The target was a DUF2218 domain-containing protein from Micromonosporaceae, possibly a single domain of it.

Target sequence: MPTTTATVRTDRPERYIKQLVSHMGRKIPAELATDGTGTLRFPTGGRVTLTPTDGALILLADATDAAGLAAAEDVVARHLIRFAAHEQLTVTWRPVGVDADAEDPR

Starting nanobody, numbered sequentially along the chain: QVQLVETGGGLVQAGGSLRLSCATSGFLSPTNLYGWYRQAPGKERELVASILISGTTSYADSVKGRFTISRDNAKNTISLEMNSLKPDDTAVYYCNIYNLLRQRLSNWGQGTQVTVSS

Folding the sequences together gives this model.
Amino acid sequence: MPTTTATVRTDRPERYIKQLVSHMGRKIPAELATDGTGTLRFPTGGRVTLTPTDGALILLADATDAAGLAAAEDVVARHLIRFAAHEQLTVTWRPVGVDADAEDPR
Amino acid sequence: QVQLVETGGGLVQAGGSLRLSCATSGFLSPTNLYGWYRQAPGKERELVASILISGTTSYADSVKGRFTISRDNAKNTISLEMNSLKPDDTAVYYCNIYNLLRQRLSNWGQGTQVTVSS
């Protein structure tokens, strides 16, 4: 199951999660947990988990195949960038769990 | 630098069960994705299961329905319950931490050997 993550630097992660869940919840299954974690489930087989942290919004996307993954990534990134136009957020997706990111000291 | 200690491996017959445990030297954090990885001889290390501190889990297709990852926030441990084991599950199993802010894995521990005989 392909999995990617994006870390979005922002001082308002909770606000954007609530906004995304509210907006997308009119179209797809969307949940906001009491701890502030959001979950979006796309009909194309993708799932995006949104986690608030101090200074960042963490996105974790997984899907049944690469096409479903790319669709979920694109929808979430486009909406988040539009919602946060005044901040000019950057969303860069990176694969997780494959040895490409081994603990090389840099 | 977080230290990771894997335990619980061993030799088991096909169809058997094992429970792996991973003790971390730091508190579990929402900025981390906690995972179990495995590496069979001559193969690349692969992600088997992952968990966020919120409880969200993900599994490789080869282990879905048979393996369960869990965490205990109070004990700073990550566990992998492995049921219906197959010879193809034979590997060294490692836990690791993917730092979601830096987008990098931590250092690998020694791992724990799991051997499934037919």
């Amino acid at each position: 199951m392909p999995t990617t993550t994006a870390t979005v630097r922002t001082d308002r992660p909770e606000r954007y999660i609530k906004q995304l869940v509210s907006h997308m919840g009119r179209k797809i299954p969307a949940e906001l947990a009491t701890d502030g974690t959001g979950t979006l489930r796309f009909p194309t087989g993708g799932r995006v988990t949104l986690t608030p942290t101090d200074g960042a919004l963490i996105l974790l996307a997984d899907a049944t195949d690469a096409a479903g993954l790319a669709a979920a990534e694109d929808v979430v990134a486009r909406h988040l960038i539009r919602f946060a136009a005044h901040e000019q957020l950057t969303v860069t997706w990176r694969p997780v769990g494959v040895d490409a990111d081994a603990e090389d000291p840099r | 630098q977080v230290q990771l200690v894997e335990t619980g491996g061993g030799l088991v017959q096909a169809g058997g069960s094992l429970r792996l445990s991973c003790a971390t030297s730091g508190f579990l954090s929402p900025t981390n994705l906690y995972g179990w990885y495995r590496q069979a001889p001559g193969k690349e290390r692969e992600l088997v299961a992952s968990i966020l501190i919120s409880g969200t889990t993900s599994y490789a297709d080869s282990v879905k329905g048979r393996f369960t990852i869990s965490r205990d926030n109070a004990k700073n441990t990550i566990s992998l319950e492995m049921n219906s084991l197959k010879p193809d599950d034979t590997a060294v199993y490692y836990c690791n931490i993917y730092n979601l802010l830096r987008q990098r894995l931590s250092n690998w521990g020694q791992g724990t050997q799991v051997t499934v005989s037919s």

Every structure here was computed, and every statement about binding was inferred from those structures, not measured.

## Step 1

The nanobody received two substitutions, T57W in CDR2 and S106Y in CDR3. T57 had hydrogen-bonded through its backbone to target R47, while S106 only brushed target E103.

Predicted binding was weaker, so the starting design remained the incumbent, the best so far and the base for the next step. The variant could not be placed reliably on the target. Both new side chains were bulky and may have been hard to accommodate, but their effects could not be separated.

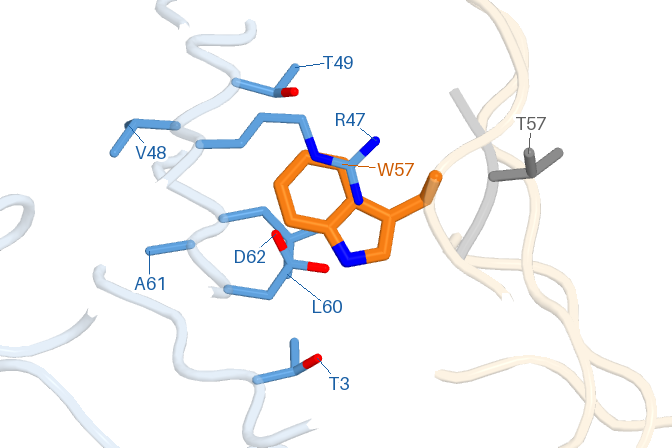
T57W near target R47, T49 and L60, with the old side chain gray, the new one orange and target residues blue. Throughout, dashed lines are the polar contacts of just the one model drawn; the discussion ignores those that don't recur across predictions.

## Step 2

T31Q in CDR1 was combined with Y98N and L100H in CDR3. T31 had rested against target T53, and Y98 against target T5 and V96. L100 lay on target T5 and I58, its backbone hydrogen-bonded to T7.

Computed binding went down sharply, and the set was discarded. No dependable complex emerged. Placing polar groups at three packing positions probably sacrificed nonpolar contact.

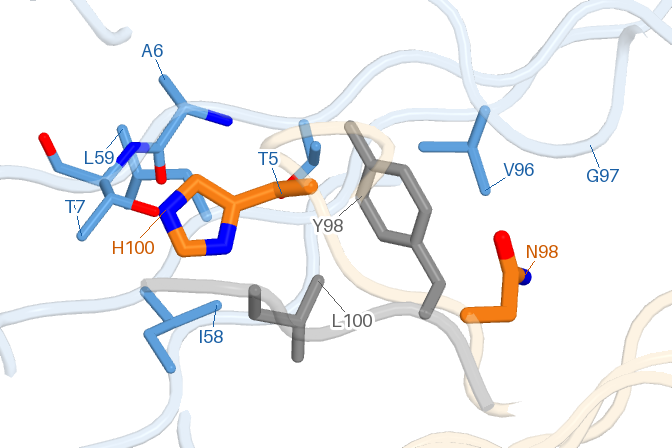
L100H and Y98N, laid onto the earlier design's pose, near target T5, T7, I58 and V96.

## Step 3

S58V and Y59G in CDR2 accompanied L100Q. S58 had grazed target M1, T3, R47 and D62, and Y59 only M1, whereas L100 was seated against target T5 and I58.

The variant was far less likely to bind, by the model, and was dropped. Its position on the target was uncertain. Glutamine may have suited the leucine's site poorly, although glycine could also have loosened CDR2.

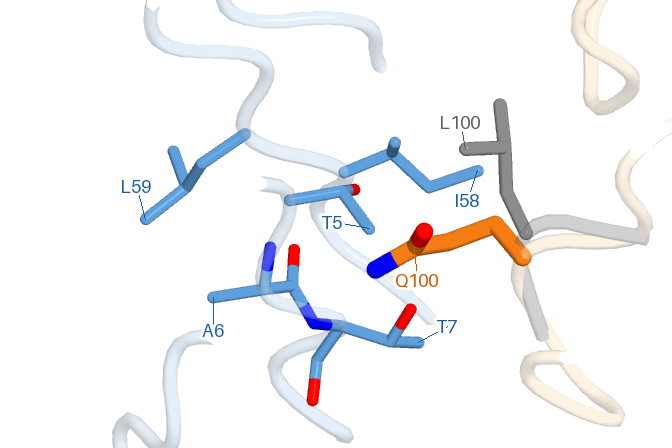
L100Q, laid onto the earlier design's pose, beside target T5, T7 and I58.

## Step 4

Next came T31I, Q103E and L105E. T31 had touched target T53, and L105 had skimmed target E103. In CDR3, Q103 leaned on target R94 and hydrogen-bonded both to it and to the backbone of T5.

Together they were predicted to diminish binding greatly, and the incumbent stood. No binding mode was well defined. Glutamate might have paired with R94, but it lacks glutamine's hydrogen-bond donor, and two added negative charges may have been unwelcome near the target's acidic tail.

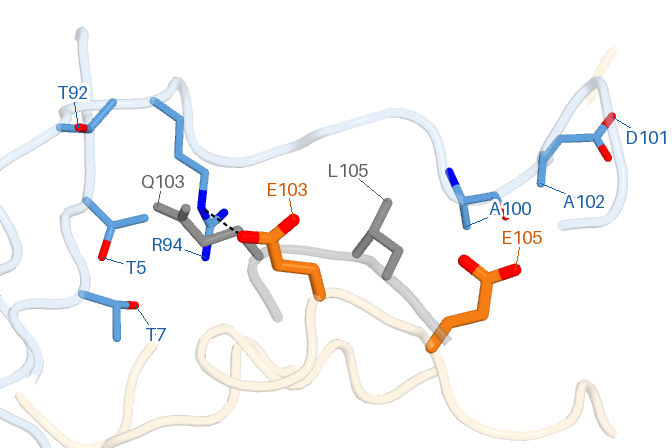
Q103E and L105E with target T5, R94, A100 and D101.

## Step 5

L101Y altered a single CDR3 residue, which had made only glancing contact with target T7, R9, T53, A56 and I58.

Predicted binding was much weaker, and leucine stayed. The model found no convincing placement. The sparse original contacts did not explain so large a loss, though they showed that a lightly engaged residue was not necessarily free to change.

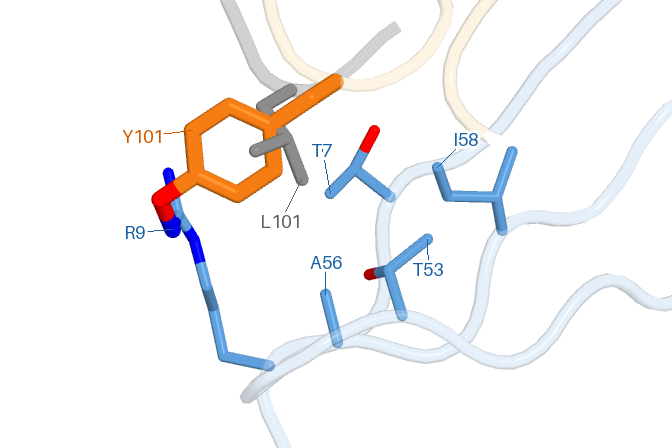
L101Y among target T7, R9, T53, A56 and I58.

## Step 6

L52F in CDR2 was paired with L105I. L52 had nestled against target T49 and L60, while L105 lay only loosely near target E103.

Computed binding went down, and neither substitution was kept. The complex was poorly defined. A rigid ring may have fitted the target's strand surface less well than leucine, but L105I could have contributed.

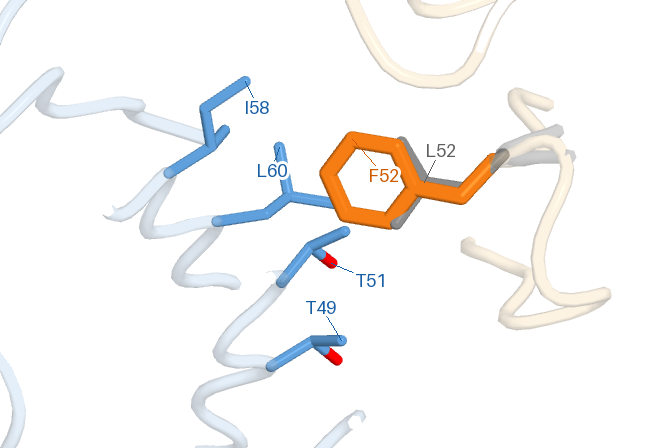
L52F facing target T49, T51, I58 and L60.

## Step 7

L100V shortened the side chain that lay against target T5 and I58, at the residue whose backbone bonded to target T7.

This substitution alone made the nanobody much less likely to bind, by the model, and it was rejected. No trustworthy arrangement remained. Since valine is also hydrophobic, the site apparently needed leucine's particular reach and shape.

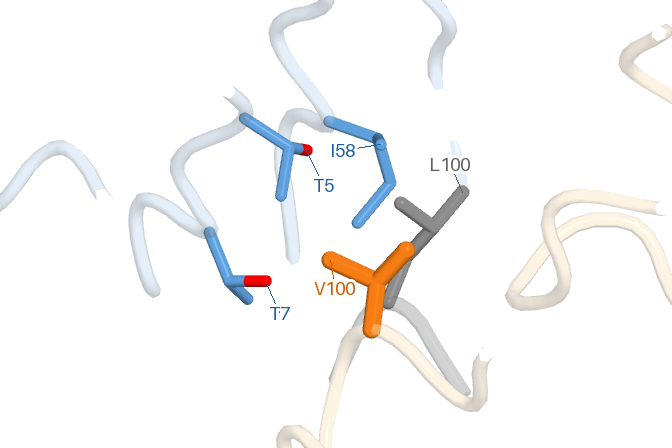
L100V beside target T5, T7 and I58.

## Step 8

Three CDR2 residues changed through S54N, T56I and S58R. All had been marginal contacts: S54 with target D35 and T37, T56 with target R47 and T49, and S58 with target M1, T3, R47 and D62.

Predicted binding was stronger, and this variant became the incumbent. N54 hydrogen-bonded to target T37, while I56 only grazed T37 and T49. R58 stretched across target R47, L60 and D62, forming a salt bridge with D62 and hydrogen bonds to T49 and the backbone of L60. These new interactions plausibly outweighed its closeness to the positive R47, although the gain belonged to the three substitutions jointly.

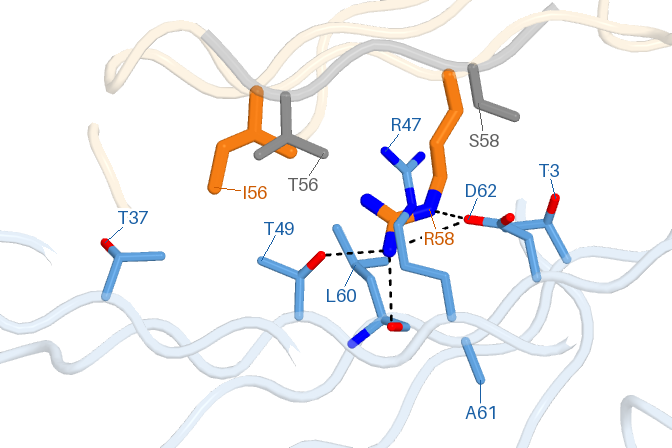
S58R and T56I with target T37, R47, T49, L60 and D62.

## Step 9

L101S put a small polar residue in place of a leucine that now just reached target T7 and A56.

Computed binding went down, so the incumbent was retained. S101 lightly touched target T7, R9 and I58, and the nanobody's Q103 gained contact with target T5. These shifts did not account for the loss. With both tyrosine and serine disfavored, leucine may have helped to shape CDR3.

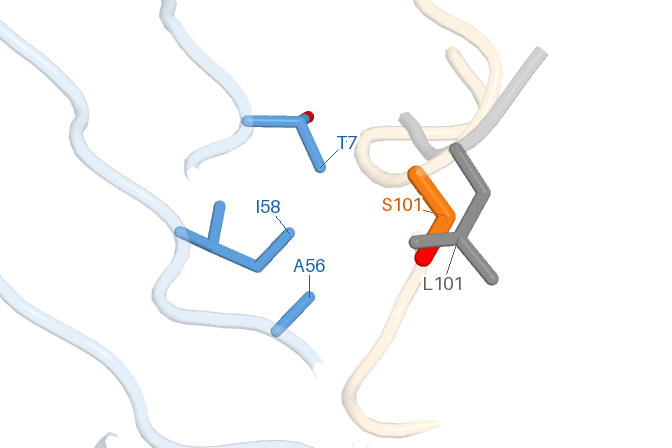
L101S near target T7, A56 and I58.

## Step 10

L100I and L101V changed the neighboring leucines together. L100 had been lodged against target T5 and I58, and L101 had been in slight contact with target T7 and A56.

The pair was predicted to diminish binding severely and was set aside. The model could not settle on a complex. Both replacements branch close to the backbone, so, as with L100V, altered shape was a likelier cause than lost hydrophobicity.

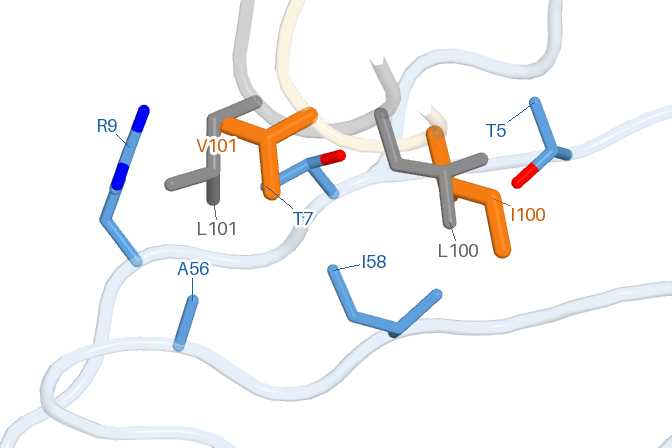
L100I and L101V with target T5, T7, A56 and I58.

## Step 11

N54D exchanged an amide for a similarly sized acid at the residue that hydrogen-bonded to target T37.

The variant was less likely to bind, by the model, and asparagine was kept. D54 preserved the bond to T37 but brought a negative charge close to target D35, making repulsion a likely cause. Elsewhere, nanobody Y37 gained contact with target G97, and nanobody R104 approached the similarly charged target R106.

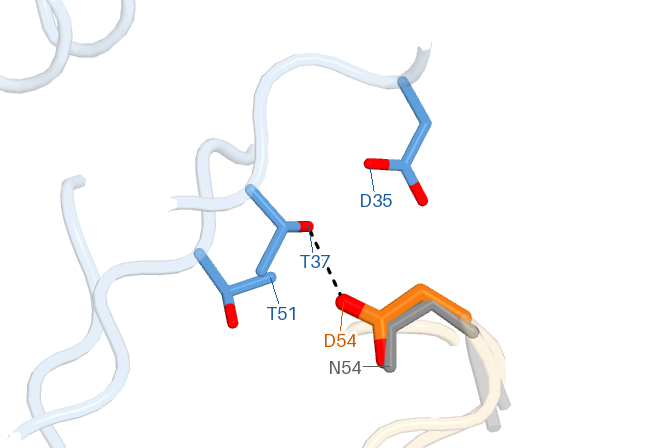
N54D beside target D35, T37 and T51.

## Step 12

I56L, Y59P and Y98L were introduced together. I56 had brushed target T37 and T49, and Y59 target M1. Y98 by now lay against target G97 and hydrogen-bonded to the backbone of V98.

Computed binding went down steeply, leaving the incumbent in place. No reliable placement was found. Leucine could not supply tyrosine's side-chain hydrogen bond, and proline may have distorted the strand at the end of CDR2.

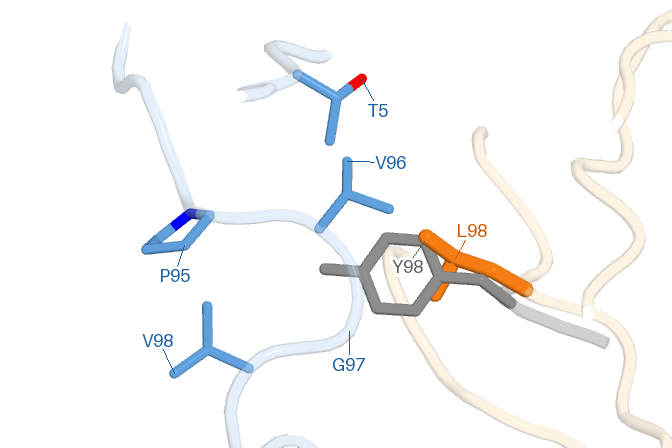
Y98L near target V96, G97 and V98.

## Step 13

I56Q and L101N replaced two peripheral hydrophobic residues with amides. I56 had skimmed target T37 and T49, and L101 target T7 and A56.

Predicted binding was weaker, and both were dropped. The variant's orientation was uncertain. The faint original contacts offered little explanation, though the result agreed with the earlier preference for leucine at 101.

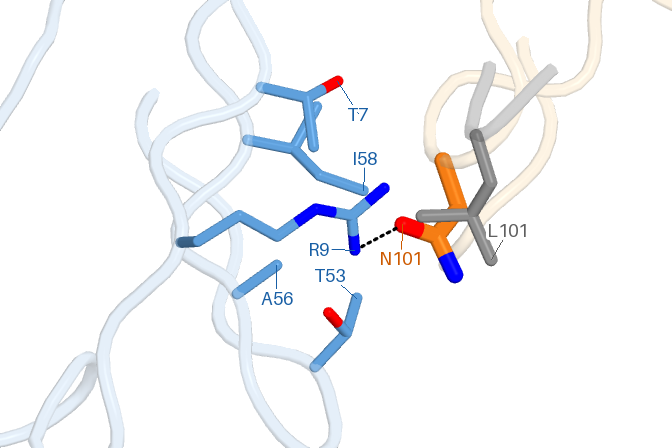
L101N near target T7, T53, A56 and I58.

## Step 14

T31V swapped a hydroxyl for a methyl group on the CDR1 residue resting against target T53.

It was predicted to boost binding and joined the incumbent. V31 kept T53 and also engaged target I58. Elsewhere, nanobody Y98 and L105 gained contact with target V98 and D99, respectively, while nanobody L33 lost target L60. A nonpolar group of threonine's size probably suited the neighboring I58. The larger glutamine and isoleucine had been tried only alongside other substitutions, so the size limit remained unknown.

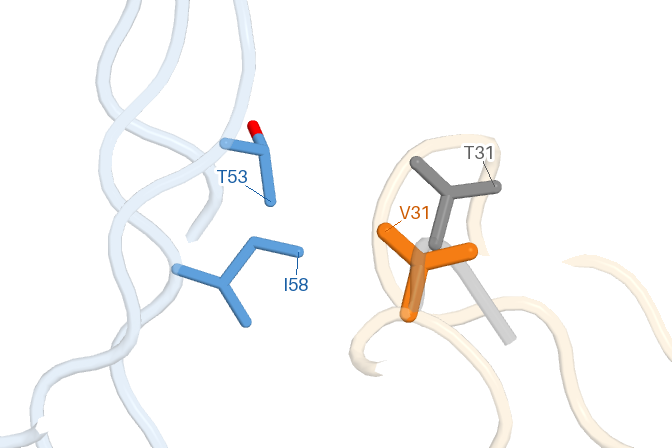
T31V against target T53 and I58.

## Step 15

P30R in CDR1 was combined with I53F in CDR2. P30 had only grazed target T51, and I53 had no consistent contact with the target.

Computed binding went up substantially, and both entered the incumbent. R30 hydrogen-bonded to the backbone of target D35 and P52, and F53 lay against target D35 and T51. The nanobody's N54 also gained a hydrogen bond to D35. Two underused positions had apparently extended the interface around that residue, though neither substitution was tested alone.

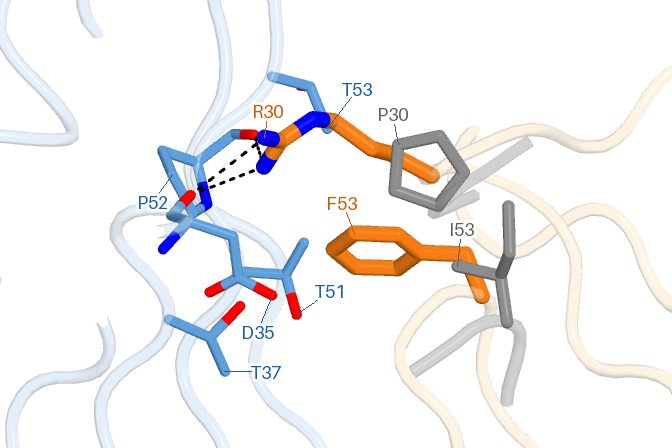
P30R and I53F with target D35, T37, T51 and P52.

## Step 16

R104Y replaced a CDR3 arginine that had leaned against target D99.

By the model, the variant was less likely to bind, and arginine stayed. Y104 made no persistent target contact, and nanobody Y98 and L105 lost their packing against target V98 and D99, respectively. The flexible, positive arginine may have helped hold this acidic stretch against CDR3.

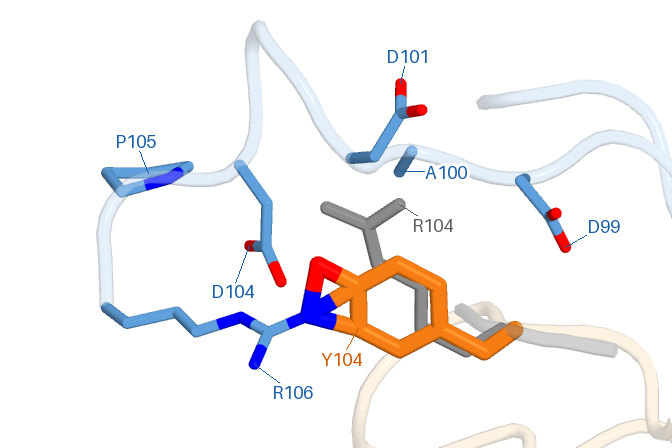
R104Y near target D99, D101, D104 and R106.

## Step 17

L52S, Y98D and L105E changed three packing residues. L52 had touched target L60. Y98 had covered target V96, G97 and V98, with a hydrogen bond to the V98 backbone. L105 had rested on target G97 and D99, its own backbone bonded to D99.

Predicted binding was far weaker, and the incumbent was unchanged. No credible complex was obtained. Lost hydrophobic surface and new negative charges near target D99 were both plausible causes.

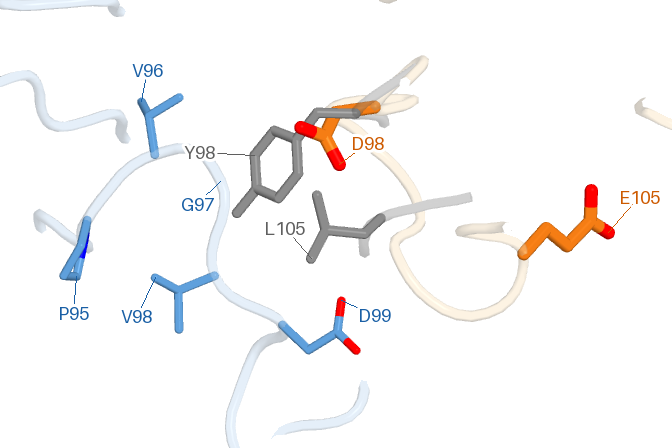
L105E and Y98D, laid onto the earlier design's pose, along target P95 to D99.

## Step 18

Y98Q changed only the tyrosine that spanned target V96 to V98 and bonded to the V98 backbone.

The substitution was predicted to diminish binding markedly and was not adopted. The model could not position the variant with confidence. Glutamine can form hydrogen bonds but lacks a broad ring. Together with the earlier variants carrying asparagine, leucine or aspartate here, this suggested a need for tyrosine's flat surface and reach.

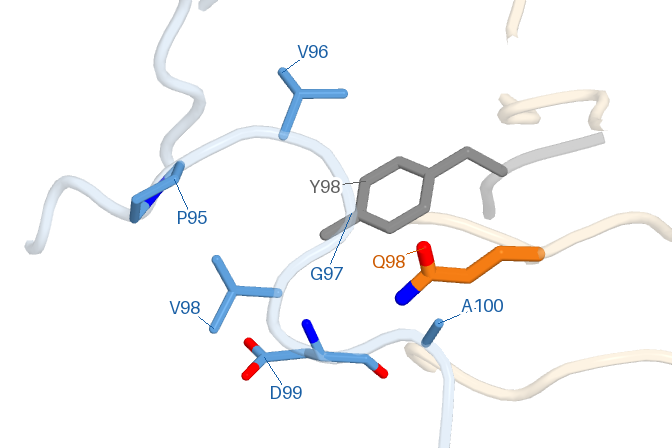
Y98Q beside target V96, G97, V98 and D99.

## Step 19

R58K kept the positive charge at a heavily engaged CDR2 position. R58 had lain across target T3, R47, L60 and D62, with hydrogen bonds to T49 and the L60 backbone and a salt bridge to D62.

Computed binding went down, and arginine was retained. K58 merely rested against target D62, without the salt bridge or hydrogen bonds, and nanobody R104 lost contact with target D99. Charge alone seemed insufficient, probably because arginine's flat guanidinium group could serve several partners at once.

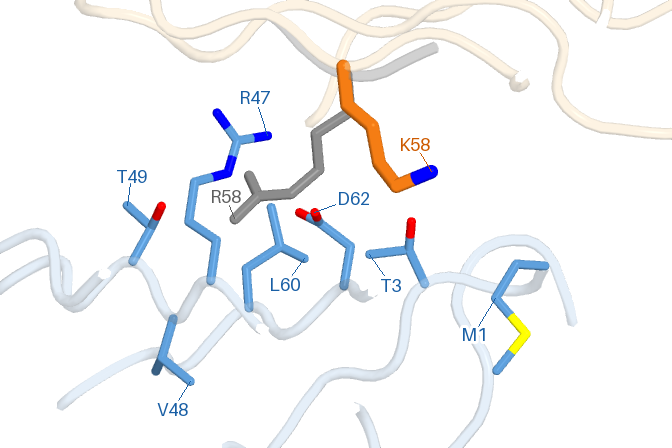
R58K among target T3, R47, T49, L60 and D62.

## What the target wanted

The best design carried P30R, T31V, I53F, S54N, T56I and S58R. Its predicted binding was far stronger than that of the starting nanobody, and its interface was modelled with confidence.

Final sequence: QVQLVETGGGLVQAGGSLRLSCATSGFLSRVNLYGWYRQAPGKERELVASILFNGITRYADSVKGRFTISRDNAKNTISLEMNSLKPDDTAVYYCNIYNLLRQRLSNWGQGTQVTVSS

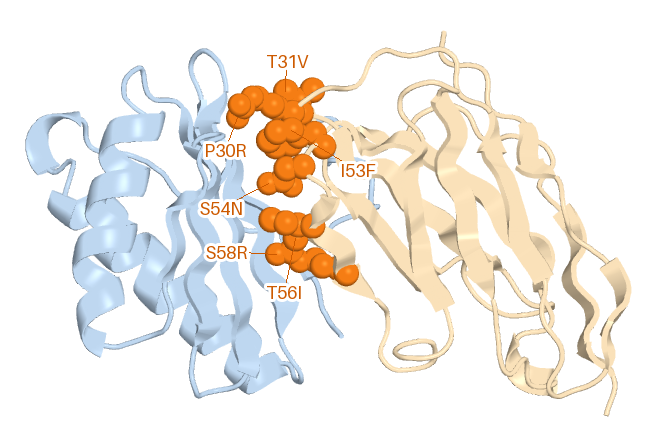
The final complex, with the target pale blue, the nanobody pale orange and side chains that differ from the start as orange spheres.

On the target's strands, the predictions favored closely fitted nonpolar side chains from the nanobody: valine at 31 against T53 and I58, leucine at 100 against T5, I58 and L60, and, less certainly, leucine at 52 against L60. Arginine at 58 supplied a polar network with target T49, L60 and D62. Around target D35, they favored neutral asparagine at 54 and, as a pair, arginine at 30 and phenylalanine at 53.

Along the target's R94 to A100 segment, the predictions favored tyrosine at nanobody position 98 and arginine at 104. Nanobody Q103 and L105 added hydrogen bonds and packing there, but were never changed alone. Leucine was preferred at 101 despite its sparse contacts.

The predictions argued against an acid beside target D35 and, more tentatively, near the acidic tail. They also disfavored removing the ring at nanobody position 98, and even the seemingly conservative exchanges of valine for L100 and lysine for R58.